The target is an iron-binding zinc finger CDGSH type domain-containing protein from unclassified Methanomicrobiales.

Target sequence: MKIKSLPNGPNMLETEESLTLKTDAGEKPLKTPCYLCRCGHSKTKPLCDGSHLAAKFEAPAAEIVGGKKT

Starting nanobody, numbered sequentially along the chain: QVQLQESGGGLVQPGGSLRLSCAASGSIHLIYLYGWYRQAPGKQRELVAAILGNDITFYADSVKGRFTISRDNAKNTVYLQMNSLKPEDTAVYYCTAETVGLEGGYWGQGTQVTVSS

This is the structural model for those sequences.
């Protein structure tokens, strides 16, 4: 599993596993990669809707890479 | 690298409609978000609409209910359908793309939209 924080944008989640979004409204599958709100302004949280551009959100790029503990 | 080419601008009367098109080429598989910005004379550029790869959309309050962003993946083309146009919609409209692997955004050259009597 990998999370890549895009510069001034969302967190991109990339995995070989299937993803399911579970909310009070129900469940739906998510395709990978998917884009998660980092700016806090999305109207479709947890998913990005592009609001980071309107908000002029600024944050550095970063990457979190999953691995097994040995 | 991404290239963006806008078309469809022009002169239209108030209450009229236009459809803008933006053809994308190059490293289009890296694009996660397409946007339309506009810039009126003497004003800052403003985001008008955006569409992500999963078809989630964003609209500025000033255009909600009048403008629709869409895309045709087979043609690598993004559209902005502009209905009920008002004089305050007069601006240069820019197609943009945000990518996952490249720094910054890509911009087209712009297309003029003029709404006047």
């Amino acid at each position: 599993m990998k999370i890549k924080s895009l510069p001034n944008g969302p967190n991109m989640l990339e995995t070989e596993e299937s993803l399911t979004l579970k909310t009070d409204a129900g469940e739906k599958p998510l395709k990978t990669p998917c884009y998660l709100c980092r700016c806090g302004h999305s109207k479709t949280k947890p998913l990005c809707d592009g609001s980071h551009l309107a908000a002029k959100f600024e944050a550095p790029a970063a990457e979190i890479v999953g691995g097994k503990k040995t | 690298q991404v290239q963006l080419q806008e078309s469809g601008g022009g002169l239209v009367q108030p209450g009229g409609s236009l459809r803008l098109s933006c053809a994308a080429s190059g490293s289009i598989h890296l694009i996660y978000l397409y946007g339309w910005y506009r810039q009126a004379p003497g004003k800052q550029r403003e985001l008008v609409a955006a569409i992500l790869g999963n078809d989630i959309t964003f609209y500025a309050d000033s255009v909600k209910g009048r403008f629709t962003i869409s895309r045709d993946n087979a043609k690598n083309t993004v559209y902005l359908q502009m209905n009920s146009l008002k004089p305050e919609d007069t601006a240069v409209y820019y197609c943009t793309a945000e990518t996952v692997g490249l720094e910054g955004g890509y911009w087209g050259q712009g297309t003029q939209v003029t709404v006047s009597s």

Every structure and binding outcome here was predicted, and nothing was measured.

Round 1 tried Ile56Gly + Phe58Tyr + Thr99Asp on the starting design, the first reference. In the binder's CDR2, Ile56 rested against the target's Thr44, Leu47 and Asp49, and Phe58 against its Asp49, Ser51 and Ala54. Thr99, in CDR3, had no lasting contact. The mutations left the nanobody a weaker predicted binder and were dropped.

Gly56 only grazed the target's Cys48 and Asp49, while Tyr58 lay against Gly50, Ser51 and Ala54 and made a backbone hydrogen bond with Asp49. Asp99 stayed clear of the target. Elsewhere, the binder's Tyr32 and Glu98 stopped packing against the target's His52 and Leu53, respectively. Removing the side chain at 56 plausibly cost useful packing, though its effect was not isolated.

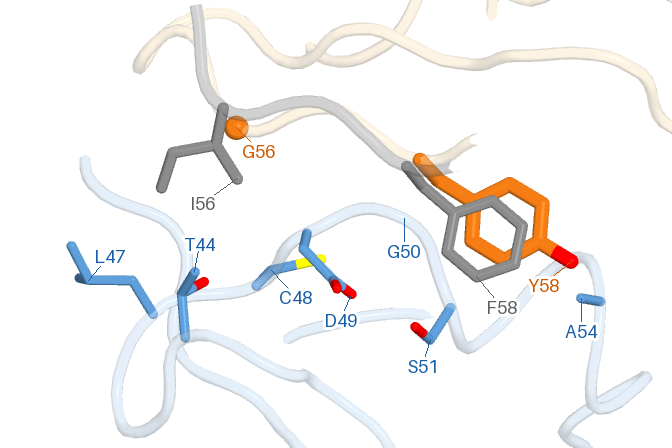
Phe58Tyr and Ile56Gly near the target's Thr44, Leu47, Asp49, Ser51 and Ala54, with old side chains in gray, new ones in orange and target residues in blue. These views use one predicted model apiece and draw its polar contacts as dashes; a bond that most other predictions lack is treated as absent in the text.

Round 2 tested Leu33Glu + Ile56Val + Phe58Tyr, changing the same CDR2 positions along with CDR1's Leu33, which sat against the target's Leu53. In this variant, the predicted bond with the target was far weaker than in the reference. No reliable pose emerged, so there were no new contacts to read. Placing a charged carboxylate against a leucine seemed the likeliest problem, since the other swaps were conservative.

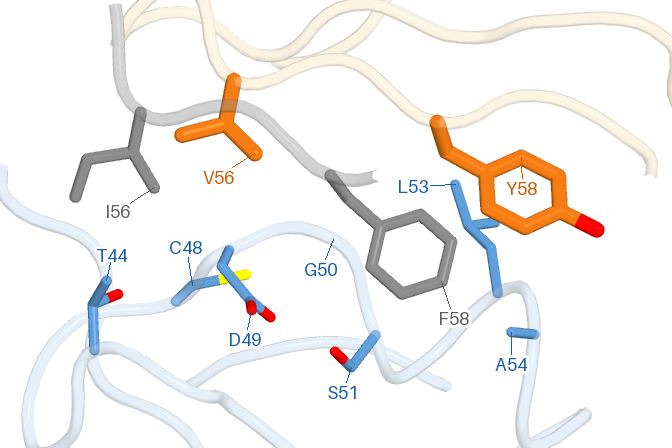
Ile56Val and Phe58Tyr with the target's Thr44, Asp49, Ser51, Leu53 and Ala54.

Round 3 made a single mutation in CDR2, Leu52Val, where the leucine touched the target's Cys48 and Asp49. Predicted binding improved, and this design became the reference. Val52 kept those neighbors and also met the target's Tyr35. A shorter, beta-branched side chain may fit this spot more neatly, but the added contact was an incomplete explanation, because leucine had also reached Tyr35 in round 1.

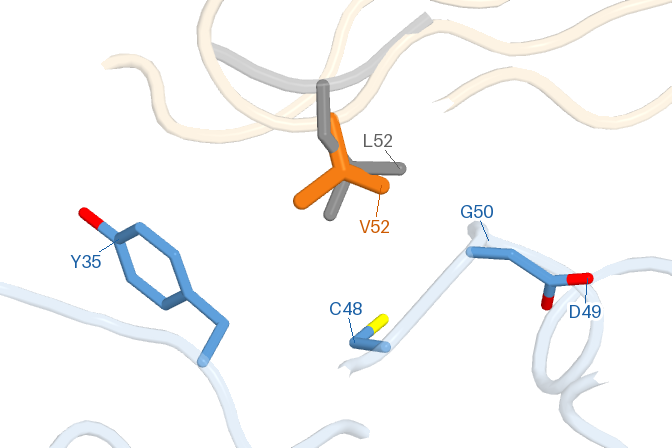
Leu52Val beside the target's Tyr35, Cys48 and Asp49.

Round 4 combined Phe58Tyr + Gly101Arg + Leu102Ile. Phe58 still lay on the target's Asp49, Ser51 and Ala54. In CDR3, Gly101 brushed the target's Lys4 and Pro7, and Leu102 its Pro7 and Ala61. Applied to the reference, the set was predicted to be about neutral for binding, and it was not kept. Tyr58 covered the same patch as phenylalanine, while Arg101 and Ile102 only skimmed Pro7. That suggested room for a hydroxyl at 58 and little reliance on the other two side chains.

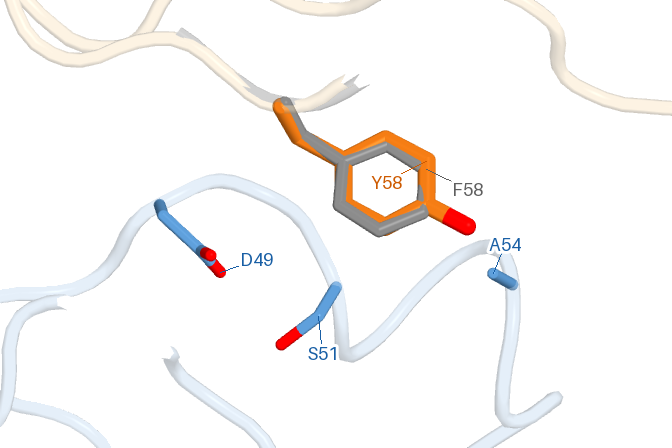
Phe58Tyr with the target's Asp49, Ser51 and Ala54.

Round 5 brought Tyr32Leu + Gly101Trp + Leu102Val. Alongside the two lightly engaged CDR3 positions, this changed CDR1's Tyr32, which nestled among the target's Leu6, Pro10, Tyr35 and His52 and hydrogen-bonded to that histidine. The result was a far weaker predicted binder, with no dependable placement on the target. Leucine offers neither a flat ring nor a hydroxyl, so losing the tyrosine was the natural suspect, although the bulky Trp101 could also have interfered.

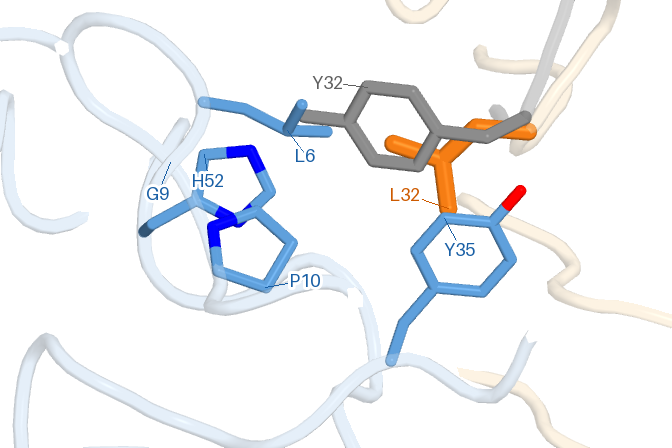
Tyr32Leu among the target's Leu6, Pro10, Tyr35 and His52.

Round 6 tried Gly53Glu + Phe58Tyr + Val100Ile. Gly53, in CDR2, made no sustained contact, and Phe58 occupied its usual patch. CDR3's Val100 leaned on the target's Leu6 and Met12, with its backbone hydrogen-bonded to Lys4. The modelled bond with the target was stronger than in the reference, and all three mutations were carried forward.

Glu53 lay against the target's Tyr35 and hydrogen-bonded to it, while the binder's Val52 lost touch with that ring. Ile100 kept valine's contacts, and Tyr58 packed against Ser51 and Ala54 but not Asp49. A carboxylate is a good partner for a tyrosine hydroxyl, which made Glu53 an appealing explanation, but the extra nonpolar bulk of Ile100 may have helped too.

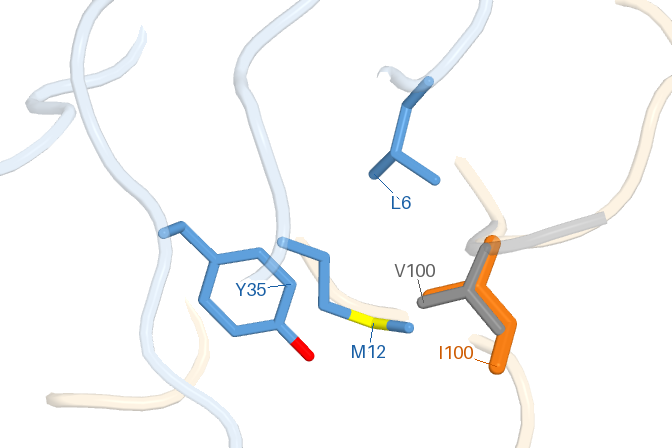
Val100Ile with the target's Leu6, Met12 and Tyr35.

Round 7 changed a stretch of CDR3 with Gly101Asn + Leu102Arg + Glu103Tyr. Gly101 grazed the target's Pro7, Leu102 grazed Pro7 and Ala61, and Glu103 held on to nothing. Predicted binding improved, making this the new reference.

Tyr103 settled against the target's Pro7, Asn8 and Pro60 and hydrogen-bonded to the backbone of Ala61. Aromatic rings pack well against prolines, and with Asn101 and Arg102 only brushing Pro7, the tyrosine was the probable contributor. The binder's Val52 also regained the target's Tyr35, and its framework Lys64 no longer sat close to the target's like-charged Lys43.

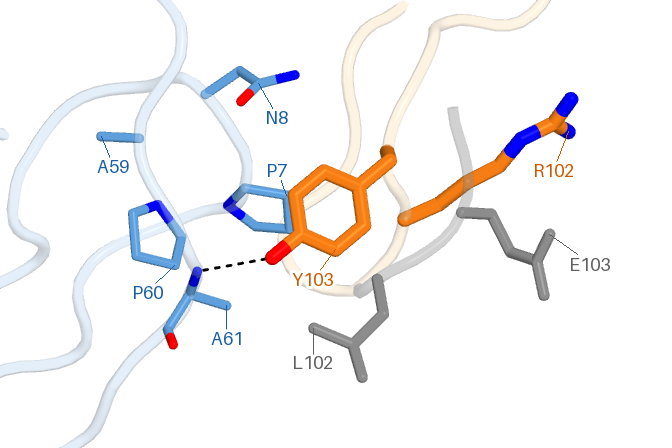
Glu103Tyr and Leu102Arg near the target's Pro7, Asn8, Pro60 and Ala61, with the old binder laid onto the new pose.

Round 8 tested Ile28Thr + Asn54Trp + Gly104Ser. Neither Ile28 in CDR1 nor Gly104 in CDR3 engaged the target consistently, and CDR2's Asn54 made only glancing contact with its Leu47. The combination was roughly neutral for computed binding, so the reference stood.

Trp54 reached the target's Lys31 and hydrogen-bonded to the backbone of Pro33, while Thr28 and Ser104 remained uninvolved. The binder's Tyr103 traded packing on the target's Asn8 for a backbone hydrogen bond, and its Lys64 drifted back toward the target's Lys43. The added contacts brought no net benefit, perhaps because they lay at the rim of the interface.

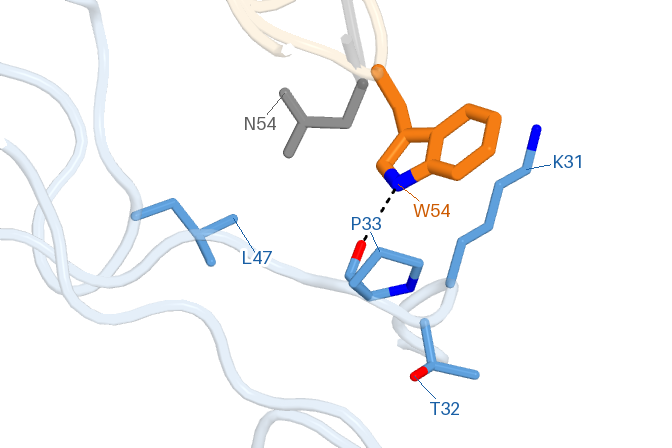
Asn54Trp with the target's Lys31, Pro33 and Leu47.

Round 9 introduced Val52Ser + Glu53Val + Tyr103Ile. Val52 touched the target's Tyr35, Cys48 and Asp49, Glu53 hydrogen-bonded to Tyr35, and Tyr103 spanned the patch around Pro7 and Pro60. These changes left a much weaker binder in the prediction.

Ser52 had no stable contact, Val53 touched Tyr35 without a hydrogen bond, and Ile103 retained only Pro7. Some new packing, of the binder's Leu33 on the target's Gly50 and of its Tyr58 on Asp49, evidently did not compensate. Each mutation removed something, so the loss could not be assigned to any one of them.

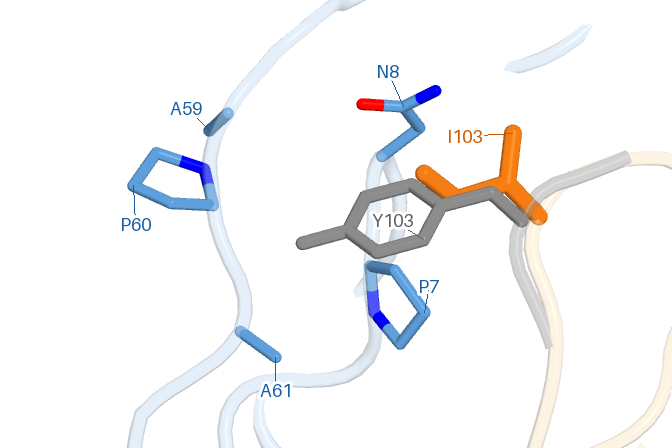
Tyr103Ile beside the target's Pro7, Asn8, Pro60 and Ala61.

Round 10 tried Ile56Asn alone, replacing the side chain that rested on the target's Thr44, Leu47 and Asp49. The predicted bond was about as strong as in the reference, which stayed in place. Asn56 gave up Leu47 but kept Thr44 and Asp49, and formed hydrogen bonds to Thr44 and the backbone of Cys48. Polar interactions apparently made up for the lost nonpolar packing on this partly polar loop.

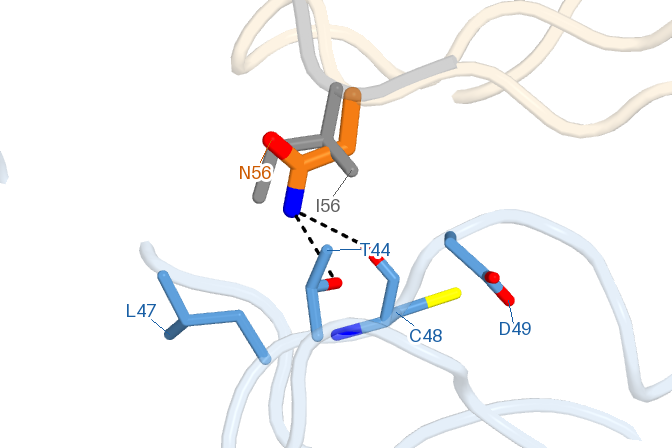
Ile56Asn with the target's Thr44, Leu47, Cys48 and Asp49.

Round 11 combined Val52Leu + Glu98His + Tyr103Ser. Val52 sat against the target's Tyr35, Cys48 and Asp49, CDR3's Glu98 against its Leu53, and Tyr103 on the proline patch. Computed binding was impaired, and the variant was set aside.

Leu52 and His98 kept their predecessors' partners, but Ser103 touched only Pro7, losing Asn8, Pro60 and the hydrogen bond to Ala61. That was the clearest structural loss. Restoring leucine at 52 probably cost something too, since round 3 had favored valine in a direct comparison.

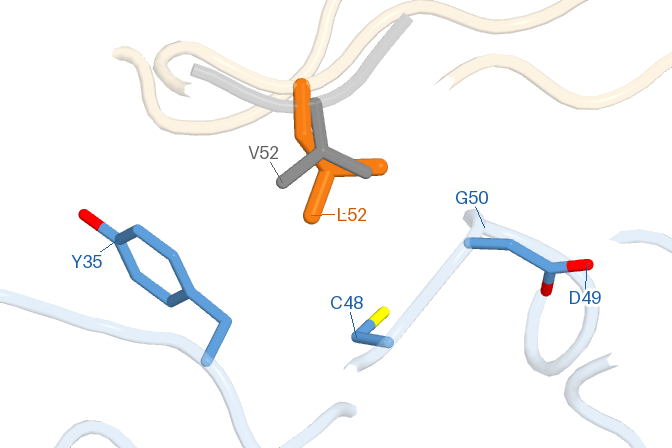
Val52Leu beside the target's Tyr35, Cys48 and Asp49.

Round 12 tested Leu33Asn + Thr57Asn + Arg102Ser. Leu33 packed against the target's Leu53, whereas CDR2's Thr57 and CDR3's Arg102 only brushed its Asp49 and Pro7, respectively. Together, the mutations strongly disfavored predicted binding.

Asn33 made only faint contact with the target's Gly50, His52 and Leu53, and the other two positions stayed marginal. The binder's Glu53 left the target's Tyr35 for a salt bridge with Lys31. As in round 2, a polar residue at 33 accompanied a large loss, suggesting that the leucine-to-leucine contact helped seat the binder.

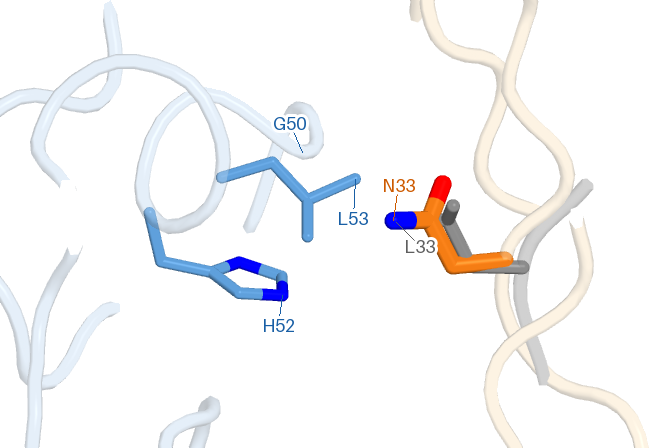
Leu33Asn with the target's Gly50, His52 and Leu53.

Round 13 tried Asn54Trp by itself, at the position that grazed the target's Leu47. It left the nanobody an about equally good predicted binder and was not adopted. This time Trp54 merely skimmed the target's Lys31, with no hydrogen bond to Pro33. Read alongside round 8, this suggested that the large ring was tolerated but had no consistent place to sit.

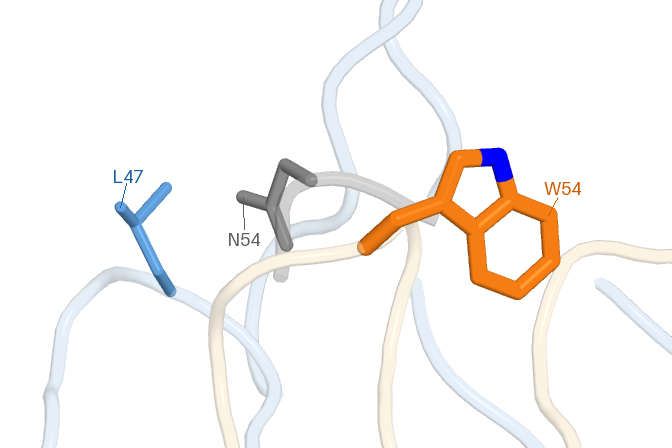
Asn54Trp and the target's Leu47.

Round 14 made Tyr32His + Ile56Gln + Thr57Ile. Tyr32 filled its site among the target's Leu6, Pro10, Tyr35 and His52, Ile56 lay on Thr44, Leu47 and Asp49, and Thr57 lightly touched Asp49. In this variant, the modelled bond was far weaker than in the reference.

His32 kept Leu6, Pro10 and Tyr35 but lost both the packing and the hydrogen bond with the target's His52. Gln56 retained isoleucine's neighbors, added Cys48 and hydrogen-bonded to Thr44, while Ile57 remained peripheral. Since an amide had been tolerated at 56, the shorter ring at 32 was the likelier cause.

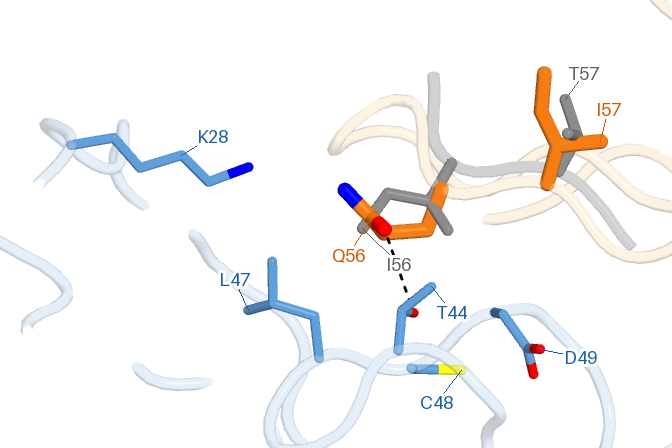
Ile56Gln and Thr57Ile near the target's Thr44, Leu47, Cys48 and Asp49.

Round 15 tried Tyr32Met + Leu33His + Ile100Tyr. Tyr32 was hydrogen-bonded to the target's His52, Leu33 met its Leu53, and Ile100 in this reference packed only against its Leu6. Predicted binding was severely impaired, and no convincing complex formed. Methionine could not reproduce the tyrosine's ring or hydroxyl, histidine made position 33 more polar, and tyrosine may have been too large at 100. Any of these could have contributed.

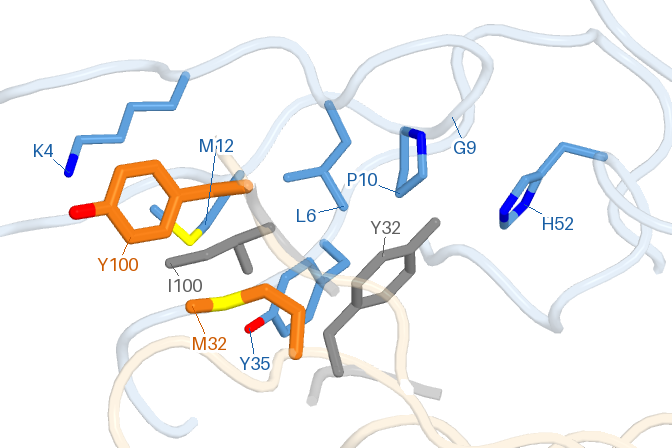
Tyr32Met and Ile100Tyr with the target's Lys4, Leu6, Pro10, Met12, Tyr35 and His52.

Round 16 tested Tyr32Asp + Glu53Tyr + Tyr58Asp. Tyr32 and Glu53 both touched the target's Tyr35, with Tyr32 also reaching Leu6, Pro10 and His52, while Tyr58 covered Ser51 and Ala54. The set heavily disfavored computed binding and yielded no trustworthy pose. Replacing the aromatic rings at 32 and 58 with small charged groups probably stripped away packing and put charge against nonpolar surface. The effect of Tyr53 could not be separated out.

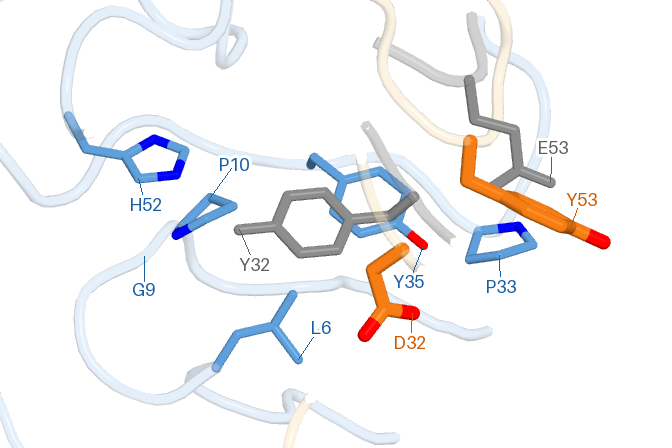
Tyr32Asp and Glu53Tyr among the target's Leu6, Pro10, Pro33, Tyr35 and His52.

The best design overall was the reference from round 7, carrying Leu52Val + Gly53Glu + Phe58Tyr + Val100Ile + Gly101Asn + Leu102Arg + Glu103Tyr. It was predicted to bind far better than the start, with a confidently modelled interface.

Final sequence: QVQLQESGGGLVQPGGSLRLSCAASGSIHLIYLYGWYRQAPGKQRELVAAIVENDITYYADSVKGRFTISRDNAKNTVYLQMNSLKPEDTAVYYCTAETINRYGGYWGQGTQVTVSS

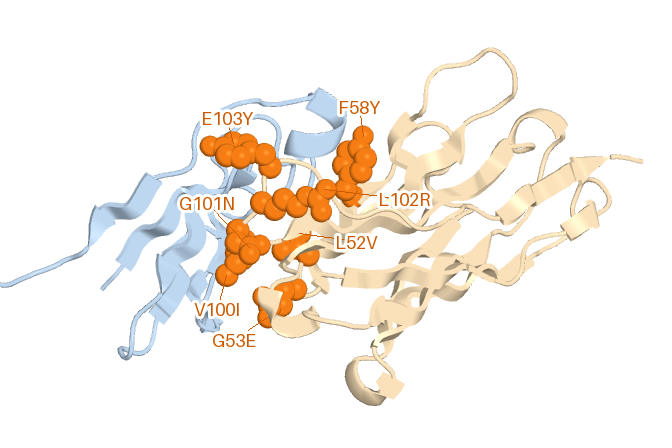
The whole final complex, with the target in pale blue, the binder in pale orange and the side chains that differ from the start as orange spheres.

For this target, the predictions favored keeping the binder's Tyr32 and Leu33 in CDR1. The tyrosine packed among the target's Leu6, Pro10, Tyr35 and His52 and hydrogen-bonded to the histidine. The leucine met the target's Leu53, as did the binder's Glu98 and framework Leu47. Every variant that replaced Tyr32 or Leu33 fared far worse, though always with other mutations present.

In CDR2, the predictions favored valine over leucine at 52, a glutamate at 53 to hydrogen-bond with the target's Tyr35, and an aromatic ring at 58 over its Ser51 and Ala54. Position 56 accepted isoleucine or asparagine against the target's Thr44 and Asp49. In CDR3, they favored a branched nonpolar residue at 100 against the target's Leu6, and a tyrosine at 103 to span its Pro7 and Pro60 and reach the backbone of Ala61. Of these preferences, only those at 52 and 56 rested on single mutations.

The changes to avoid, by the same predictions, were replacing Tyr32, making position 33 polar, trimming 52 to serine or 56 to glycine, and giving up the rings at 58 and 103. Added bulk at peripheral position 54 brought no predicted gain.